# Designing an antibody Fv against a PaaI family thioesterase

Target, a PaaI family thioesterase from Campylobacterales: MGLKEKTHINIIELFTKLLGEKIRDFTLPPPSFEMMQCEIIDFNEAEKSLITKLPVLEQWQNPYGTMQGGMINAAIDNAVGPLSMLVAAPNMTRTIETKLIKAITMDIGFIYVKAKLAEEKKRRLTFEVEVVDENGVVYASSRVVNFIL

Starting Fv, numbered sequentially along each chain: VH: EVQLQESGPSLVKPSQTLSLTCSVTGDSSKIGQLSWIRKFPGNKLEYMGYIANKGYTYYHPSLKSRISITRDTSKNQYYLQLNSVTTEDTATYYCASFTGEVWGAGTTVTVSS VL: DIVLTQSPATLSVTPGDSVSLSCRASQSILNMLHWYQQKSHESPRLLIKYASESVSGIPSRFSGSGSGTDFTLSINSVETEDFGMYFCQQTLYEPKTFGGGTKLEIK

Co-folded model of the target and the binder:
């Protein structure tokens, strides 16, 4: 089954199990996640990895007609955020270091953000992220560091 | 204690809009998110969608073009609207809490001319 | 959509028997599987949540097990009030889906 054909995961249900009645203290889906039309299409608890799918929208283009780098980082953090909540104690993003490898244009249709927890040392969480198309071509890679509160 | 009760027409003609109300009585603070489920003849259950605590809605993809789930918090009521019904929409309709721990009694809607 | 296949379709038993009802998912749903009972002319009643977690007010003779794709509802020493329909539901993937049901009936 390719990335394009995966069934999406209900983020509210996934976090209802995690949070129980405390879910009322959170806005789910997160507004930024919803604004970017993100969908979780894979979660692997053993590998501590998660994949989101989102469309490439016109309103995110820079003057050259490619997805703005800041919006690519927002997409990356919208994958790391949910993953980090599922696999670690409460934590917050500290750094996002992204390499923009190939321009993301609207004709791609959808991009997929593949995140995994690569390392946990004390309060420091290091995530490795790739932004790909449906065929697995890499458009960006990122190293994201979060700290446990 | 909290209770849910569905109300609305029992008979709707094809091509019309089905409108149902879910009324909450008792401790309404325990119902922040609400689901609509229907049961077809033959015991097939279908999850239609829900409305989340801040008003976000999810709809079954096969219904997305004709379904609407809304609420009026001042009346402690939730609403289901299903446009352009056919006989295949004949079912018993339930509202339920998001976690499935509280269900309404159900209301049977027949779609026929 | 995730397909949940319940078996058997009908299970005829004598009160006092212990039974197991099966629910199989078309792909892994972790433990996001819930069991419901529905008697004639009643609303569904949640019996077990998250594959094996008990629900307040449900008799202890009901228990659940399984994870991934294979799940079981067990009823130890069936009582006459237990006859009716049993449905499993998965909530991990959208759309949420129910199994086709198992009818538990008196032999």

All structures and binding effects here are computed predictions that only experiments could confirm.

## Variant 1

Problem: What happens when K becomes H at light-chain position 96, in CDR-L3?

Solution: The variant ranks lower than its parent, the starting design, and is dropped. Neither can be placed reliably on the target, so contacts offer no explanation.

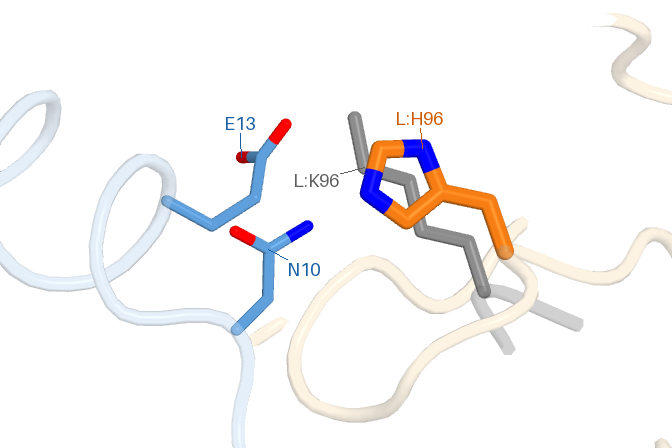
Light-chain K (gray) to H (orange) at position 96, with target N10 and E13 (blue). In every panel, a dashed line is a polar contact in that particular model; the description keeps to bonds found in a majority of the models.

## Variant 2

Problem: How do K to F at heavy-chain position 54 (CDR-H2) and L to F at light-chain position 30 (CDR-L1) fare together?

Solution: Computed binding goes down, and the parent stays. With the added aromatic rings, the binding mode remains uncertain.

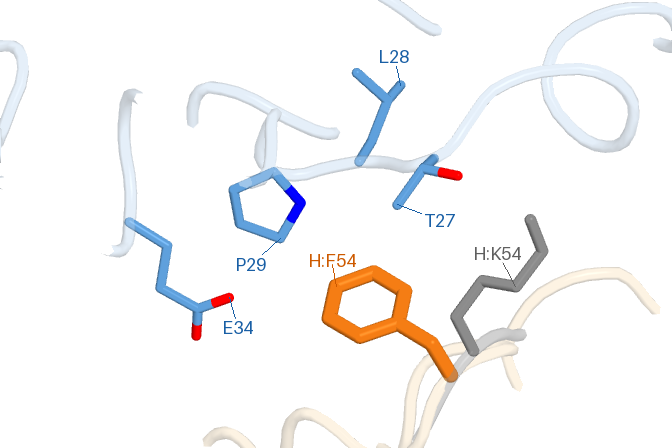
Heavy-chain K to F at position 54, with target T27, L28, P29 and E34.

## Variant 3

Problem: What follows from Y to R at heavy-chain position 58 (CDR-H2), with light-chain Y to S at position 93 and E to N at position 94 (CDR-L3)?

Solution: This combination ranks lower and is discarded. There is still no dependable model of the complex to show why.

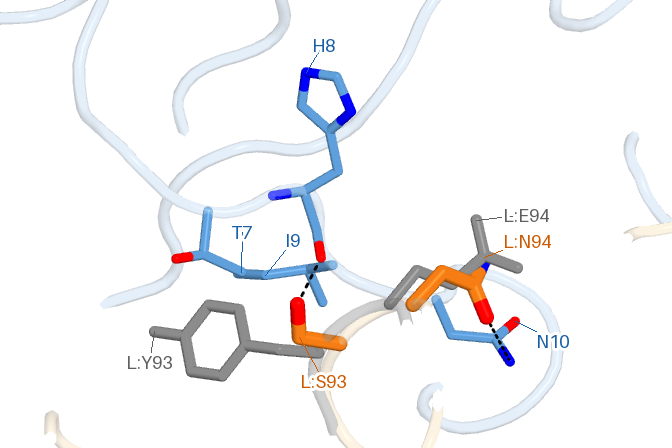
Light-chain Y to S at position 93 and E to N at position 94, with target T7 through N10.

## Variant 4

Problem: What does E to D at light-chain position 94 do?

Solution: It ranks higher and becomes the parent. A defined interface now appears: light-chain D94 rests against target H8 and N10, hydrogen-bonds to N10, and pairs its backbone with that of H8. Aspartate keeps glutamate's charge but is one methylene shorter, so reach is probably what matters along this target loop.

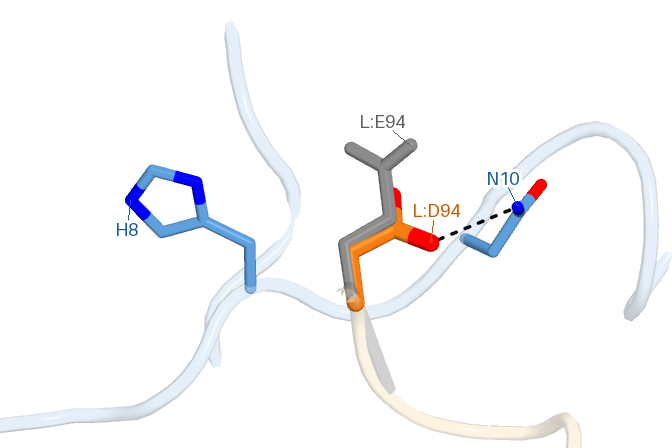
Light-chain E to D at position 94, with target H8 and N10.

## Variant 5

Problem: Consider heavy-chain S to T at position 29 (CDR-H1) and F to I at position 98 (CDR-H3), plus light-chain Y to E at position 50 (CDR-L2). Which way does the prediction move?

Solution: Computed binding goes down sharply, so the parent is kept. In the parent, heavy-chain S29 hydrogen-bonds through its backbone to target R24, heavy-chain F98 lies against target I12 and E13, and light-chain Y50 against target K17. The variant has no reliable placement. Removing aromatic surface from this target helix may be the cost, but no substitution is isolated.

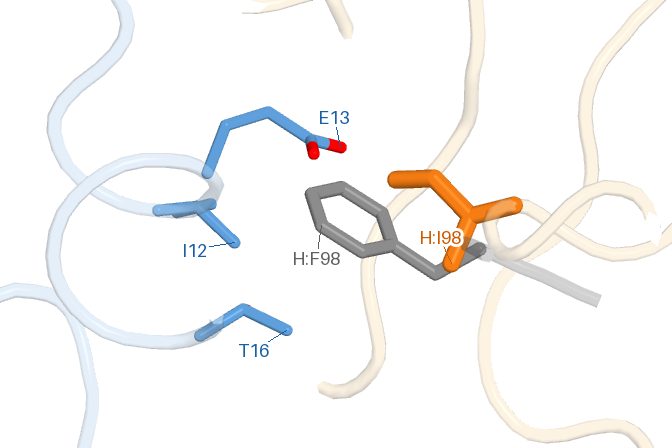
Heavy-chain F to I at position 98, with target I12, E13 and T16.

## Variant 6

Problem: What about A to R at heavy-chain position 52 (CDR-H2) with N to Y at light-chain position 31 (CDR-L1)?

Solution: The pair ranks far lower and is dropped. Heavy-chain A52 grazes target I12 and L28 in the parent, while light-chain N31 hydrogen-bonds to target K17. The variant no longer settles convincingly on the target, perhaps because one or both larger side chains crowd the interface.

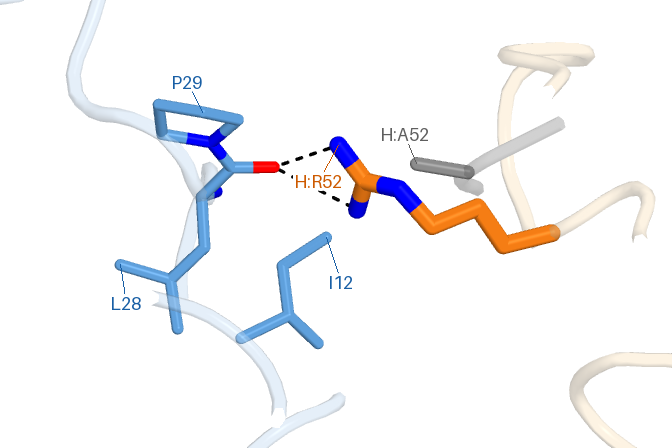
Heavy-chain A to R at position 52, with target I12, L28 and P29.

## Variant 7

Problem: How does Y to D at light-chain position 93 compare with the parent?

Solution: Computed binding goes down, and the parent stands. The tyrosine leans on target T7 and I9, whereas aspartate touches and hydrogen-bonds to target H8. Elsewhere, light-chain L30 leaves target F43, light-chain L92 leaves target L14, and light-chain D94 loses its backbone pairing with target H8. The new bond apparently cannot repay these losses.

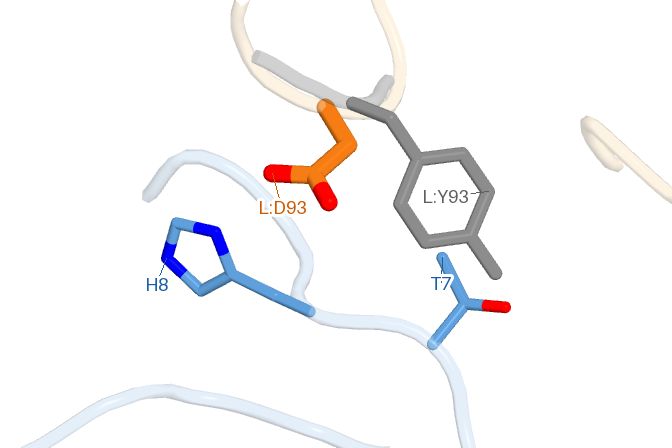
Light-chain Y to D at position 93, with target T7 and H8 and the parent overlaid on the new pose.

## Variant 8

Problem: What results from heavy-chain S to Y at position 29 and F to R at position 98, with light-chain Y to E at position 93?

Solution: The variant ranks far lower and is set aside. With its placement uncertain, the parent's contacts from these positions to target R24, I12, E13, T7 and I9 can no longer be traced. Charged groups may be poor replacements for rings beside the target's isoleucines, though the individual effects are unknown.

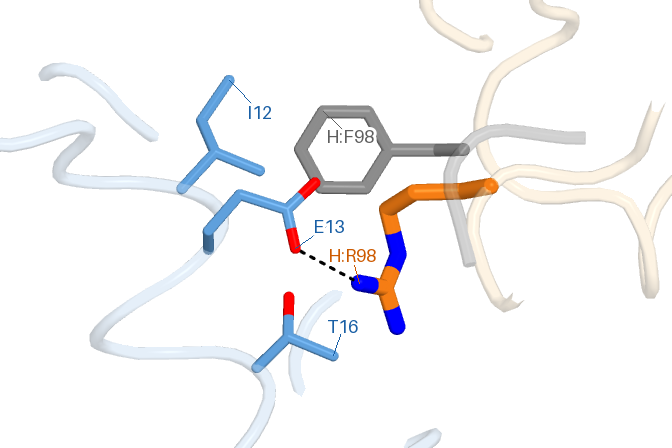
Heavy-chain F to R at position 98, with target I12, E13 and T16.

## Variant 9

Problem: Take I to K at heavy-chain position 31 (CDR-H1), with light-chain L to F at position 92 and Y to S at position 93 (CDR-L3). Where does this rank?

Solution: It ranks higher, and all three substitutions carry forward. Heavy-chain K31 reaches target R24, where isoleucine had no lasting contact. Light-chain F92 keeps leucine's contact with target I9 and backbone bond with N10, but loses L14. Light-chain S93 trades packing against target T7 and I9 for a hydrogen bond to the H8 backbone.

New hydrogen bonds also join heavy-chain Y50 to target N10 and light-chain Q27 to target T7. The backbone of light-chain D94 switches from target H8's backbone to its side chain, and light-chain L30 loses target F43. Better hydrogen bonding along the loop may explain the gain, without singling out one substitution.

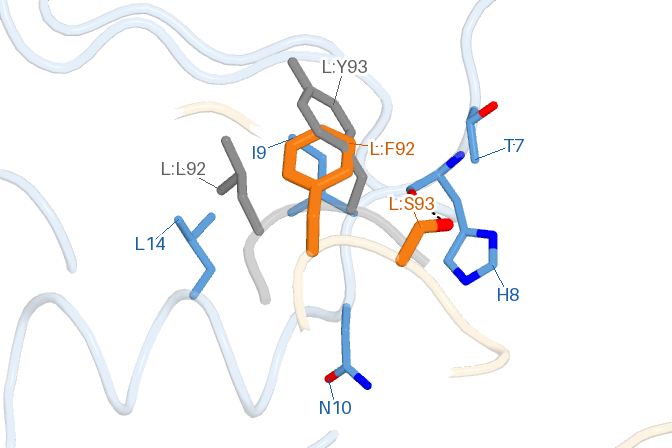
Light-chain L to F at position 92 and Y to S at position 93, with target T7 through N10 and L14.

## Variant 10

Problem: What is the effect of Q to E at heavy-chain position 33 (CDR-H1), alongside F back to L at light-chain position 92?

Solution: Computed binding goes up, making this the parent. Heavy-chain Q33 only brushes target I12 and I23, and glutamate makes no consistent contact. Light-chain L92 holds target I9 and N10 as phenylalanine did. These contacts leave the improvement unexplained.

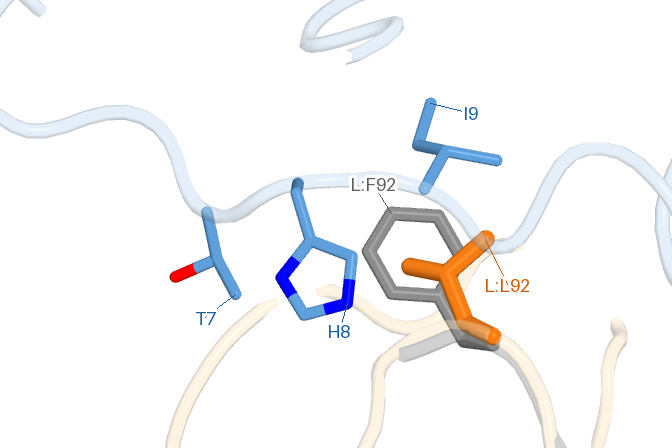
Light-chain F to L at position 92, with target T7, H8 and I9.

## Variant 11

Problem: How do heavy-chain K to R at position 54 and Y to N at position 56 (CDR-H2) fare with light-chain S to V at position 93?

Solution: They rank far lower, leaving the parent in place. Heavy-chain R54 keeps lysine's contact with target T27 and adds P31, but heavy-chain N56 only skims target P29 and E34, where tyrosine sat snugly. Light-chain V93 touches target T7 instead of bonding to the H8 backbone, which pairs with light-chain D94 again. Rings pack well against proline, so losing tyrosine is a plausible cost.

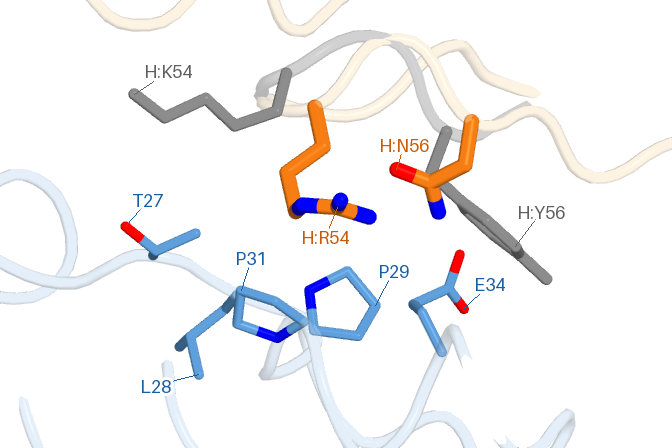
Heavy-chain K to R at position 54 and Y to N at position 56, with target T27, P29, P31 and E34 and the parent overlaid on the new pose.

## Variant 12

Problem: What if only K to R at heavy-chain position 54 and S to V at light-chain position 93 are made?

Solution: Computed binding goes down, though less steeply, and the parent remains. Heavy-chain R54 adds a hydrogen bond to target T27, and light-chain D94 regains its backbone pairing with target H8. Light-chain V93, lacking a hydroxyl, again trades serine's bond for contact with target T7, which may outweigh those gains. Variant 11 differs only at heavy-chain position 56, so its deeper fall points to the value of Y56.

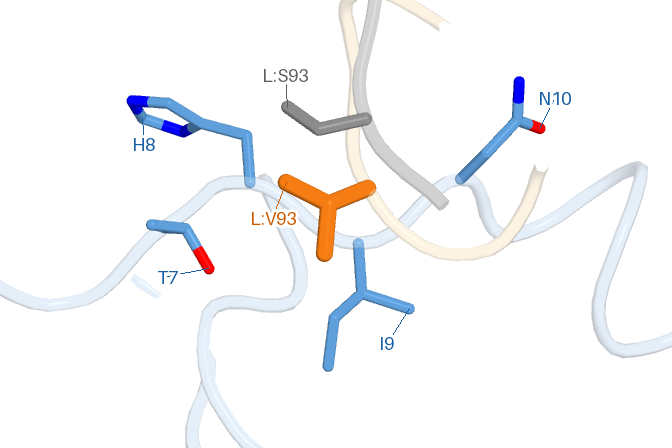
Light-chain S to V at position 93, with target T7 through N10.

## Variant 13

Problem: What comes of light-chain N to D at position 31 (CDR-L1) and T to K at position 91 (CDR-L3)?

Solution: The variant ranks higher and takes over as parent. At light-chain position 31, a hydrogen bond to target K17 becomes a salt bridge. Light-chain K91 keeps threonine's packing against target E13 and adds a salt bridge to it, while light-chain S93 gains a bond to target H8's side chain. Matching the helix's charges probably helps, although neither substitution is tested alone.

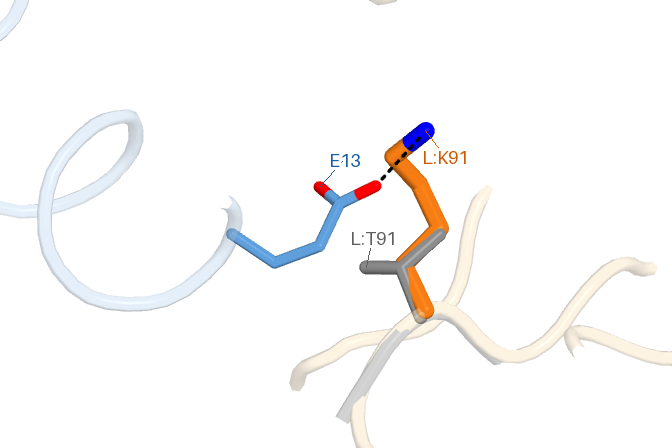
Light-chain T to K at position 91, with target E13.

## Variant 14

Problem: Where do light-chain Y to V at position 50 and L to K at position 92 lead?

Solution: Computed binding is about unchanged, and the parent is retained. Valine, like tyrosine, touches target K17. Lysine keeps leucine's contacts and adds hydrogen bonds to target T7 and the backbones of T7 and H8. Light-chain M32 gains target I9, but light-chain S93 loses its bond to target H8's side chain. Gains and losses may cancel, especially as exposed hydrogen bonds compete with water.

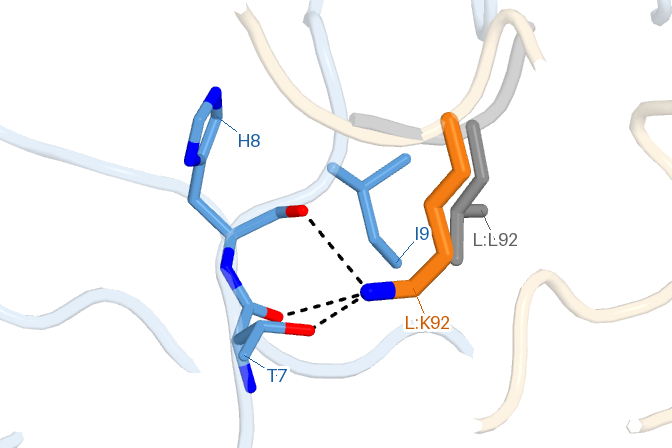
Light-chain L to K at position 92, with target T7, H8 and I9.

## Variant 15

Problem: What does N to Q at heavy-chain position 53 (CDR-H2) do?

Solution: It ranks about level with the parent and is not adopted. Asparagine scarcely reaches target R24 and F26, while the longer glutamine hydrogen-bonds to the R24 backbone. Ordering a more flexible side chain may offset that bond.

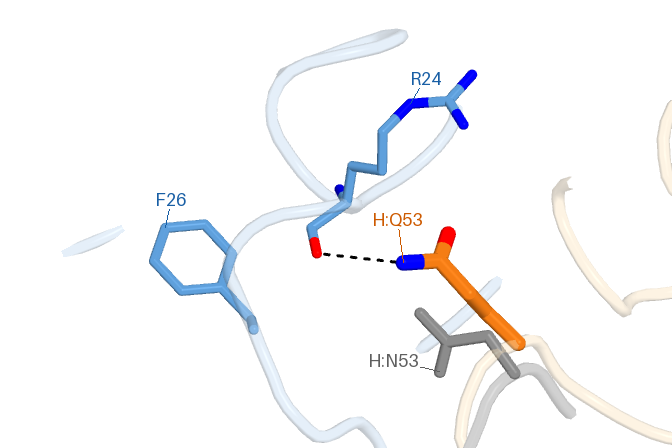
Heavy-chain N to Q at position 53, with target R24 and F26.

## Variant 16

Problem: How does the design respond to light-chain D to N at position 94 and K to R at position 96?

Solution: Computed binding goes down steeply, and the parent stays. In the parent, light-chain D94 hydrogen-bonds to target N10 and light-chain K96 forms a salt bridge with target E13. The variant lacks a trustworthy binding mode. Either aspartate's lost charge or arginine's bulkier tip could be responsible.

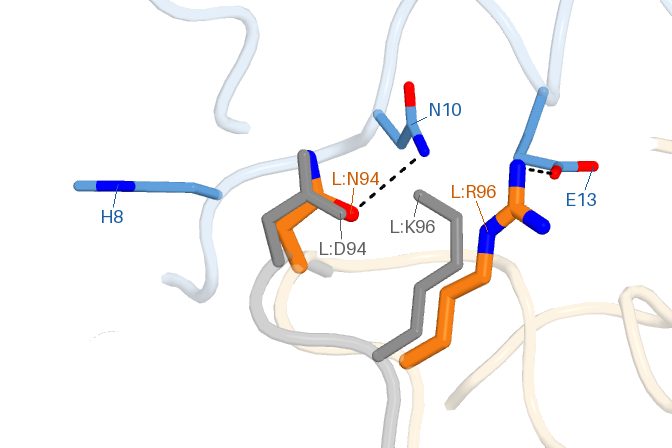
Light-chain D to N at position 94 and K to R at position 96, with target H8, N10 and E13.

## What this target wants from a binder

Variant 13 is the best overall, ranking far above the start with a confidently predicted interface. It carries heavy-chain K31 and E33 and light-chain D31, K91, S93 and D94.

Its sequence: VH: EVQLQESGPSLVKPSQTLSLTCSVTGDSSKKGELSWIRKFPGNKLEYMGYIANKGYTYYHPSLKSRISITRDTSKNQYYLQLNSVTTEDTATYYCASFTGEVWGAGTTVTVSS VL: DIVLTQSPATLSVTPGDSVSLSCRASQSILDMLHWYQQKSHESPRLLIKYASESVSGIPSRFSGSGSGTDFTLSINSVETEDFGMYFCQQKLSDPKTFGGGTKLEIK

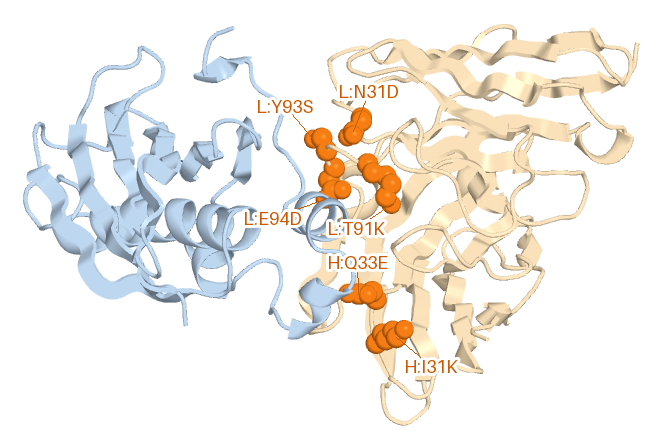
The final complex, with the target pale blue, the binder pale orange and side chains that differ from the start as orange spheres.

Along the target's T7 to N10 loop, the predictions favor short polar side chains: light-chain D94, the only gain from a lone substitution, and probably S93. Light-chain L92 and Q27 and heavy-chain Y50 also hold this loop.

On the adjoining helix they favor complementary charges, with light-chain K91 and K96 facing target E13 and light-chain D31 facing target K17. They also favor aromatic rings at heavy-chain Y56, against target P29 and E34, and less certainly at heavy-chain F98, against target I12 and E13.

The predictions argue against asparagine at heavy-chain position 56, aspartate at light-chain position 93 and glutamate at light-chain position 94. More tentatively, they discourage replacing light-chain K96 or adding bulk at heavy-chain position 52 and light-chain position 31. An extra hydrogen bond alone does not reliably raise computed binding.